Mutating a minibinder against a bacterial DUF302 protein

The target was a bacterial DUF302 domain-containing protein.

Target sequence: MPVASFHEYARNLSDHLHETLRSGQAKTLVLEVDQRSVTRGQISGLLTFEDQSELHFREFIDVSQPEPKLAFAYHYQGAERELIFRYDNAAHRPSLAIYPHKHIETAVVECPVPTLAGVIDEILKRREL

Starting binder sequence: QKESYYVRLRFVYEGNGKGPAVVRARIKIFKDEKWDEPFKEFERRMTPEEAEKLMEEWLEFLEKALRR

This is the structural model for those sequences.
């Protein structure tokens, strides 16, 4: 169901993050929540995994918009801070700045709008190898 | 004259899955968009369950306040 408020969005995201911790799939969490209005706010933080890899995440959300995730960045790095992948909608080149895109070691590609849950699933599947 | 207040919640989860879970919860309140100098801040250690309740209570309170 679509969410009606930033509070509801933040609760749903927090529940998923807690489940990831409780299941042992992630080791530590830093979560920061900054509510700006009934529909708007920022959620950011850091998940650390058993192999010392880190997912840094940030979302700026307005649930009243057709595309609620106004800005986002998901940056997954290894134990020595080497980039493994990154999703964001920030400007690196003008033509890519207005579209979601994924950075891999040597390339930048366009992609559908990701979710934090989907990114965590990608990390977990990667770590199973 | 309207005063504006912004609340930032931060939760640091420590020791989860390998012993007693502890959350360092911090609440920062900023007045009139003065982001480099919090008007008030509070920090407490608590359980993950207490942290979830704290977040829910603050967001519910803020949602009601923001609707006015």
């Amino acid at each position: 169901m679509p969410v009606a408020s930033f509070h509801e969005y933040a609760r749903n995201l927090s529940d998923h993050l807690h489940e990831t911790l409780r299941s042992g799939q992630a080791k530590t969490l830093v979560l920061e929540v900054d509510q700006r209005s009934v529909t708007r706010g920022q959620i950011s933080g850091l998940l650390t995994f058993e192999d010392q890899s880190e997912l840094h995440f940030r979302e700026f959300i307005d649930v009243s918009q057709p595309e609620p995730k106004l800005a986002f960045a998901y940056h997954y790095q290894g134990a020595e801070r080497e980039l493994i992948f990154r999703y964001d909608n920030a400007a690196h080149r003008p033509s890519l700045a207005i579209y979601p895109h994924k950075h891999i070691e040597t390339a930048v590609v366009e992609c559908p709008v990701p979710t934090l849950a989907g990114v965590i699933d990608e990390i977990l599947k990667r770590r199973e190898l | 004259q309207k005063e504006s207040y912004y609340v930032r919640l931060r939760f640091v989860y420590e020791g989860n899955g390998k012993g007693p879970a502890v959350v360092r919860a911090r609440i920062k309140i900023f007045k009139d968009e003065k982001w480099d100098e919090p008007f008030k801040e509070f920090e407490r250690r608590m359980t993950p369950e207490e942290a979830e309740k704290l977040m829910e209570e603050w967001l519910e309170f803020l949602e009601k306040a923001l609707r006015r």

Every structure and every effect on binding described here was predicted by computation, not measured.

The first candidate changed the binder's phenylalanine 11 to glutamine, in its first strand, where the backbone hydrogen bonded to the backbone of target Leu31. Computed binding went down, and the starting design remained the parent. The backbone bond survived, but contacts along the binder's helix shifted. The aromatic ring may have helped to position strand against helix.

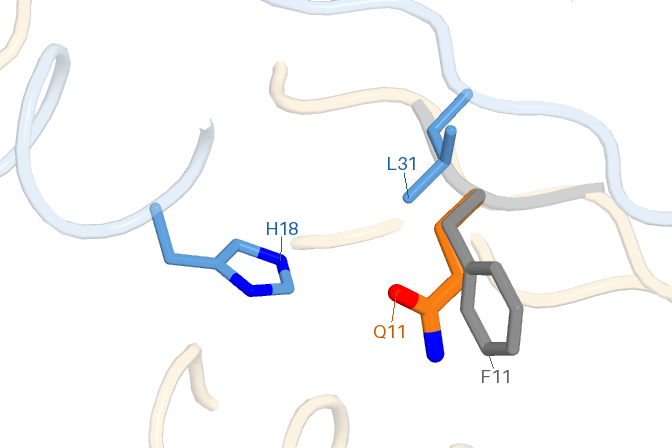
Phenylalanine 11 to glutamine near target His18 and Leu31, with the old side chain gray, the new one orange and target residues blue. Dashes in these pictures mark polar contacts in a single prediction; the text goes by what most predictions agree on, which may be fewer bonds.

Near the end of the binder's helix, leucine 66 to isoleucine altered a residue that rested against target Gln35 and Ser37. This candidate scored far below the parent and was dropped. No reliable placement emerged for it, so its contacts could not explain the loss.

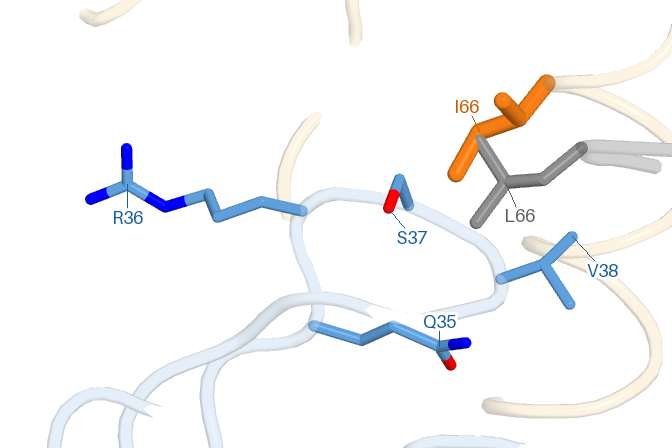
Leucine 66 to isoleucine, with target Gln35, Arg36, Ser37 and Val38.

Glutamate 52 to lysine reversed the charge of a helix residue that touched and hydrogen bonded to target His18. The candidate was predicted to bind better and became the parent. Lys52 formed a salt bridge with Asp15 on the target's helix. Pairing these opposite charges probably outweighed the contacts with target His18 that both this position and binder Tyr13 gave up.

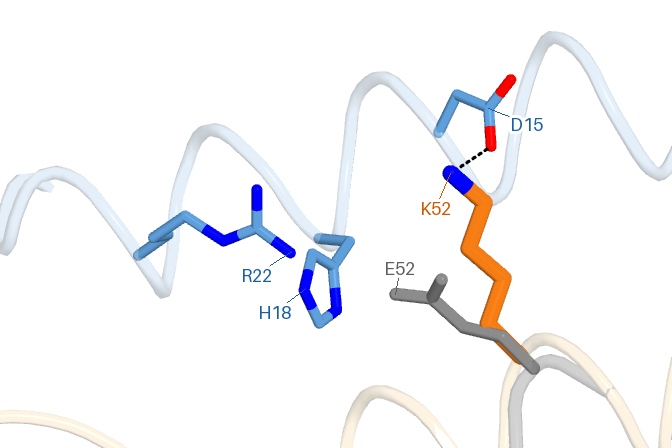
Glutamate 52 to lysine, with target Asp15, His18 and Arg22.

Leucine 66 to isoleucine was then made in the new parent, where the leucine still lay against target Gln35 and Ser37. Computed binding fell, and leucine was kept. Ile66 touched both residues and also target Val38, so the added contact brought no net benefit. Isoleucine branches next to the backbone and generally suits a helix less well than leucine, which may have been the cost.

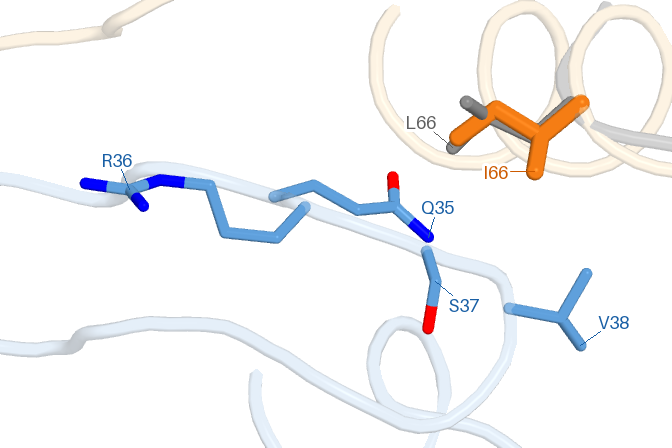
Leucine 66 to isoleucine beside the target stretch from Gln35 to Val38.

The next mutation, glutamate 56 to arginine, replaced a helix residue that leaned on target Arg11 and held its negative charge near target Asp15. It scored above the parent and was carried forward. Arg56 kept the contact with Arg11 and took over the salt bridge to Asp15 from binder Lys52. Since the bridge only changed hands, relief of the repulsion between two acids was a likely source of the gain.

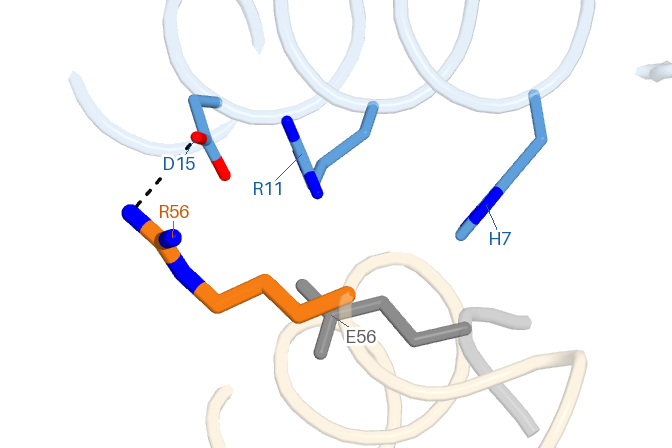
Glutamate 56 to arginine, with target His7, Arg11 and Asp15.

In the binder's first strand, arginine 8 to glutamate changed a residue that formed a salt bridge with target Asp34 while lying near the positive target Arg36. Predicted binding was far worse, and arginine stayed. The candidate could not be placed on the target with confidence. Presumably, turning attraction to Asp34 into repulsion cost more than any pairing with Arg36 could repay.

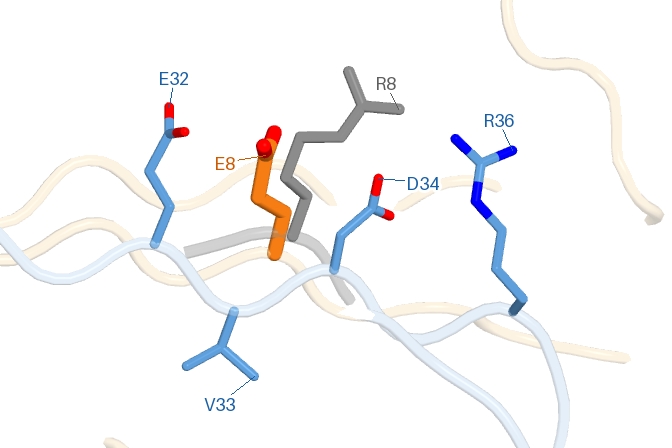
Arginine 8 to glutamate, with the candidate laid onto the parent's pose beside target Glu32, Val33, Asp34 and Arg36.

One candidate combined leucine 9 to isoleucine with leucine 62 to alanine. The binder's Leu9 paired through its backbone with target Val33, while its Leu62, in the helix, had no lasting target contact. Computed binding went up, and both mutations entered the parent. Ile9 kept the backbone bond and Ala62 grazed target Gln35. Binder Leu59 gained contact with target His7 and a backbone hydrogen bond to Gln35, and binder Lys52 recovered its salt bridge. Isoleucine favors strands, and the small alanine may have let the helix settle differently, but neither mutation was tested alone.

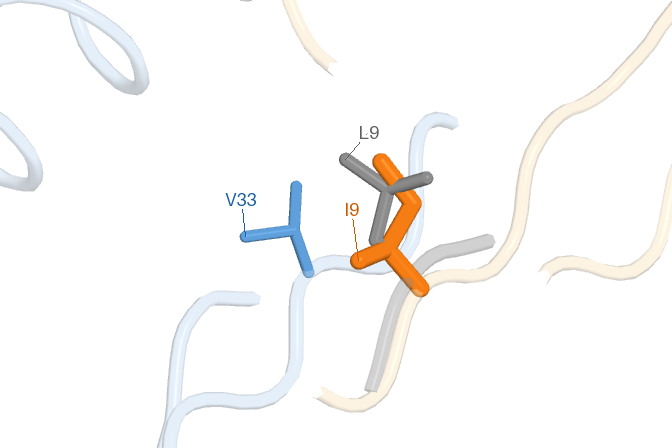
Leucine 9 to isoleucine, with target Val33.

In this parent, leucine 66 to isoleucine affected a side chain resting on target Ser37 and Val38. The candidate was predicted to bind worse and was set aside. Ile66 made no steady contact with the target, and the bridge from binder Lys52 to target Asp15 disappeared, consistent with a less well seated helix.

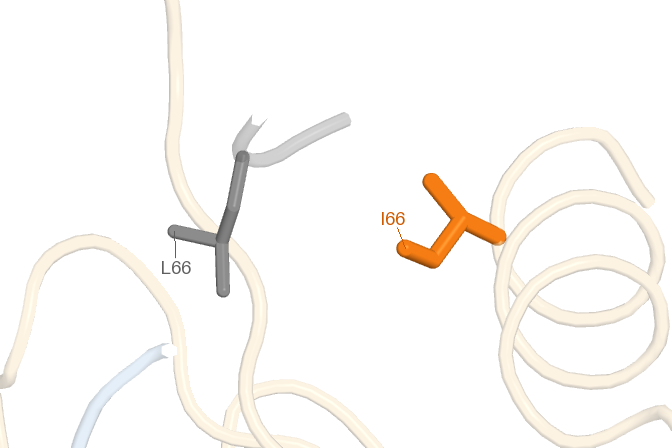
Leucine 66 to isoleucine, with the parent laid onto the new pose and no target residue near enough to draw.

Phenylalanine 11 to glutamine and leucine 66 to isoleucine were next made together, at the backbone pairing with target Leu31 and the contact with target Ser37 and Val38, respectively. The pair scored far below the parent and was discarded. Gln11 added a hydrogen bond to target His18, but Ile66 held only Val38, and binder Lys52 lost its salt bridge. Each mutation had lowered computed binding alone, so both probably contributed.

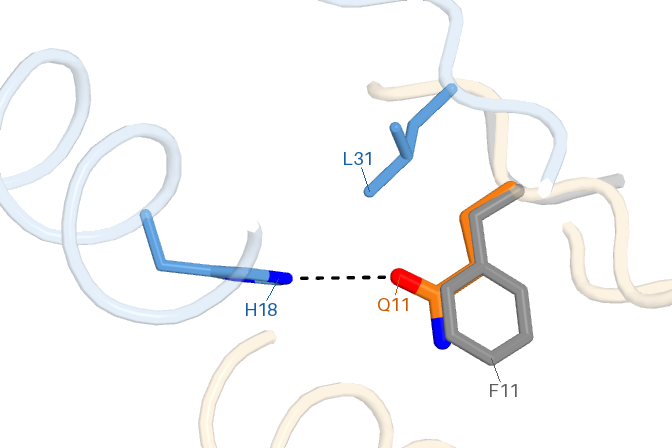
Phenylalanine 11 to glutamine, with target His18 and Leu31.

Tyrosine 6 to arginine replaced a ring in the binder's first strand that lay against target Arg36. Computed binding dropped sharply, and tyrosine was retained. Arg6 formed a salt bridge with target Asp34 but also set its positive charge beside Arg36, and binder Arg10 lost its packing against target Glu32. Repulsion and the loss of the ring plausibly outweighed the new bridge.

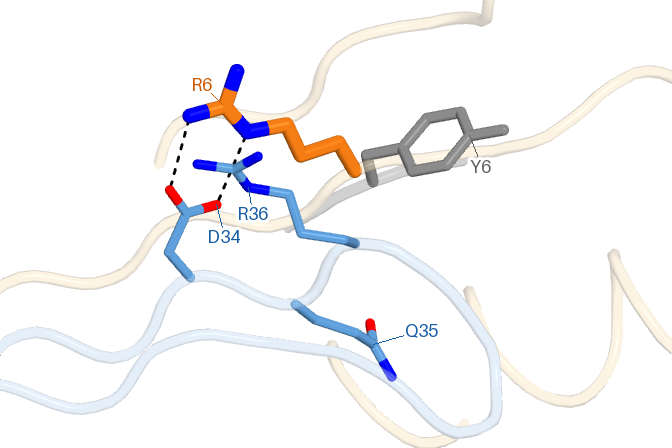
Tyrosine 6 to arginine, with target Asp34, Gln35 and Arg36.

At the start of the binder's helix, proline 48 to alanine trimmed a residue in contact with target His18. The candidate scored about level with the parent, which was kept. Ala48 only brushed the histidine, suggesting that this contact contributed little.

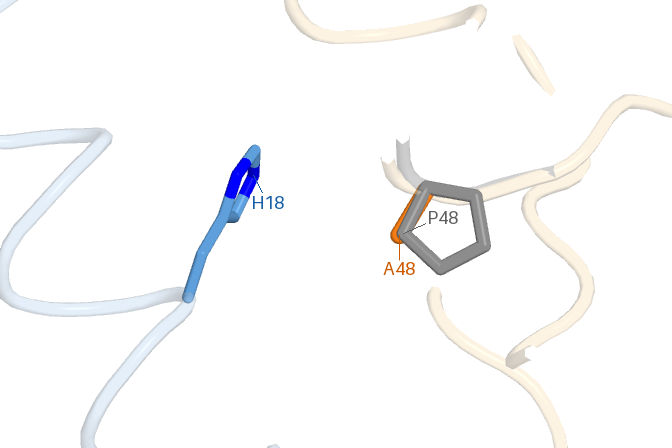
Proline 48 to alanine, with target His18.

Phenylalanine 39 to leucine came together with glutamate 49 to aspartate. The binder's Phe39, in its third strand, had no steady target contact, and its Glu49, in the helix, just reached target His18. This candidate was predicted to bind far worse and went no further. Neither new residue engaged the target, and binder Leu59 lost its backbone hydrogen bond to target Gln35. These modest changes did not explain so large a fall.

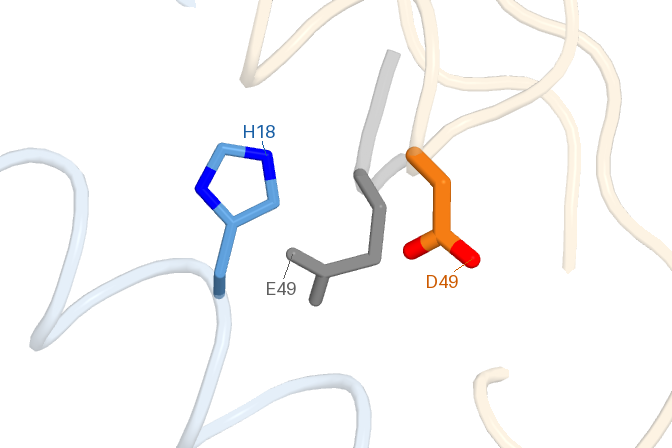
Glutamate 49 to aspartate, with target His18.

Another candidate joined proline 48 to alanine with glutamate 63 to aspartate. The proline touched target His18, while the glutamate, farther along the helix, hydrogen bonded to target Ser5 and lay against target Val38. Computed binding went down, leaving the parent in place. Ala48 scarcely met the histidine, and Asp63 held neither of its former partners. Because the alanine alone had been neutral, the aspartate was the likelier cause.

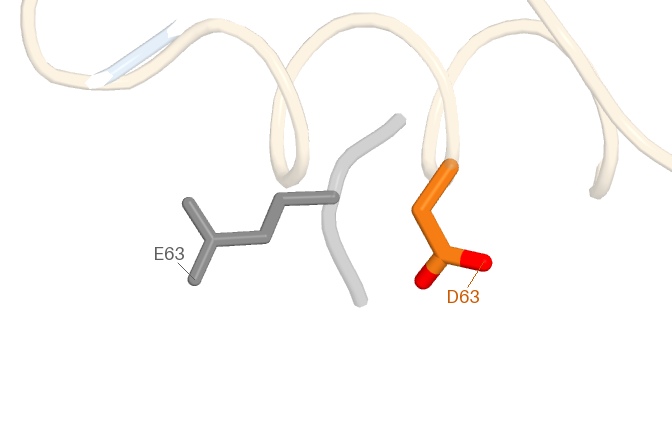
Glutamate 63 to aspartate, with the parent laid onto the new pose and no target residue within drawing range.

Glutamate 63 to aspartate was also made alone, shortening the side chain that reached target Ser5 and Val38. It scored below the parent and was not adopted. Both contacts vanished, and binder Arg67 also let go of Val38. With the charge unchanged, the loss pointed to a need for glutamate's longer reach, or perhaps its greater preference for helices.

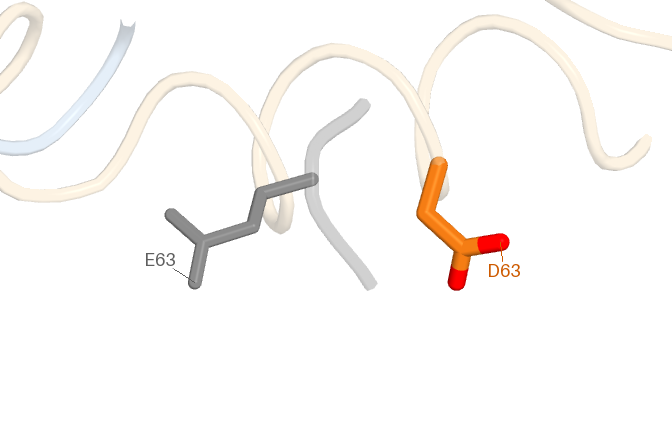
Glutamate 63 to aspartate alone, with the parent overlaid on the new pose and no target residue close enough to show.

Lysine 18 to arginine, in a binder loop with no lasting target contact, was paired with glutamate 49 to glutamine, at the glancing contact with target His18. Predicted binding was essentially unchanged, and the parent stood. Neither new side chain held on to the target, which may be why both were tolerated.

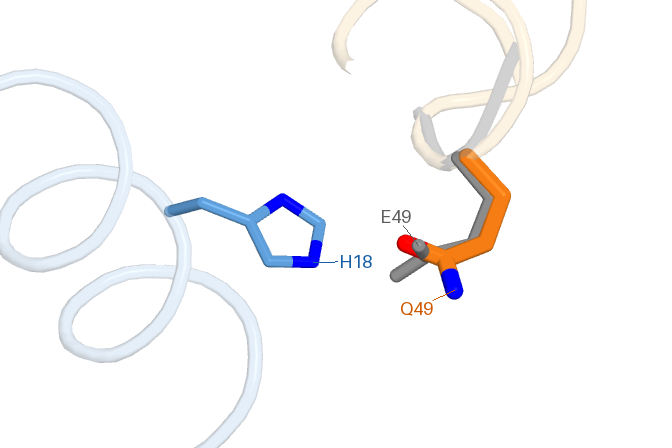
Glutamate 49 to glutamine, with target His18.

Glutamate 49 to aspartate, made by itself, shortened the same residue at the edge of target His18. Computed binding stayed about the same, and glutamate was kept. Asp49 lost the faint contact at no evident cost. The earlier large fall therefore probably came from phenylalanine 39 to leucine, alone or in combination, perhaps through disturbed packing within the binder.

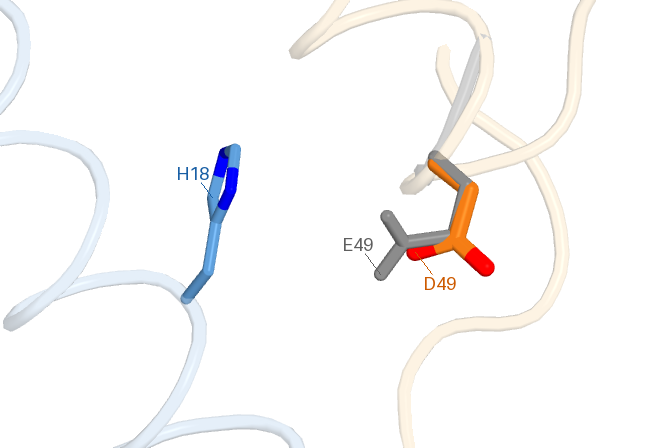
Glutamate 49 to aspartate alone, with target His18.

The best design carried four mutations: leucine 9 to isoleucine, glutamate 52 to lysine, glutamate 56 to arginine and leucine 62 to alanine. It was predicted to bind far better than the starting design, and its interface was modelled with confidence.

Final binder sequence: QKESYYVRIRFVYEGNGKGPAVVRARIKIFKDEKWDEPFKEFERRMTPEEAKKLMREWLEFAEKALRR

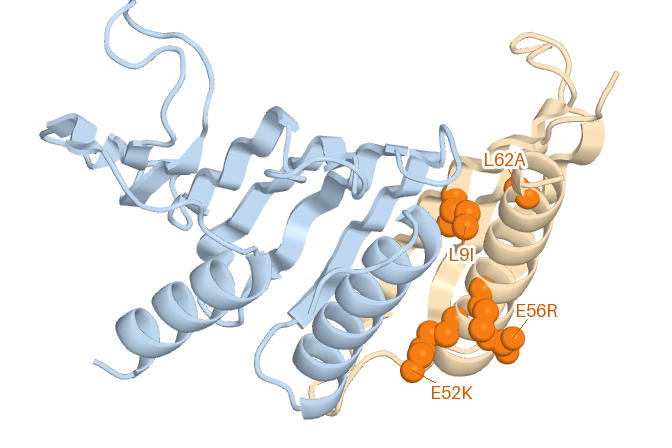
The whole final complex, with the target pale blue, the binder pale orange and side chains that differ from the start as orange spheres.

The predictions favored a binder whose first strand paired, through the backbone of Val7, Ile9, Phe11 and Tyr13, with target Gln35, Val33, Leu31 and Leu29. Along that strand, binder Arg8 and Arg10 matched the acidic target Asp34 and Glu32, and aromatic residues at binder positions 6 and 11 scored above the polar replacements tried. On the binder's helix, the predictions favored positive side chains at 52 and 56, near target Asp15, a glutamate at 63 long enough to reach target Ser5 and Val38, and leucine at 66 against target Ser37 and Val38. Between these, binder Leu59 lay against target His7 and Gln35. The benefit of binder Ile9 and Ala62 was established only as a pair.

The predictions disfavored acids facing target Asp15 or Asp34 and a positive charge at binder position 6 beside target Arg36. Within the binder they also disfavored aspartate at 63, isoleucine at 66 in every parent tried, and probably leucine in place of Phe39. The modest substitutions at binder positions 18, 48 and 49 made little computed difference.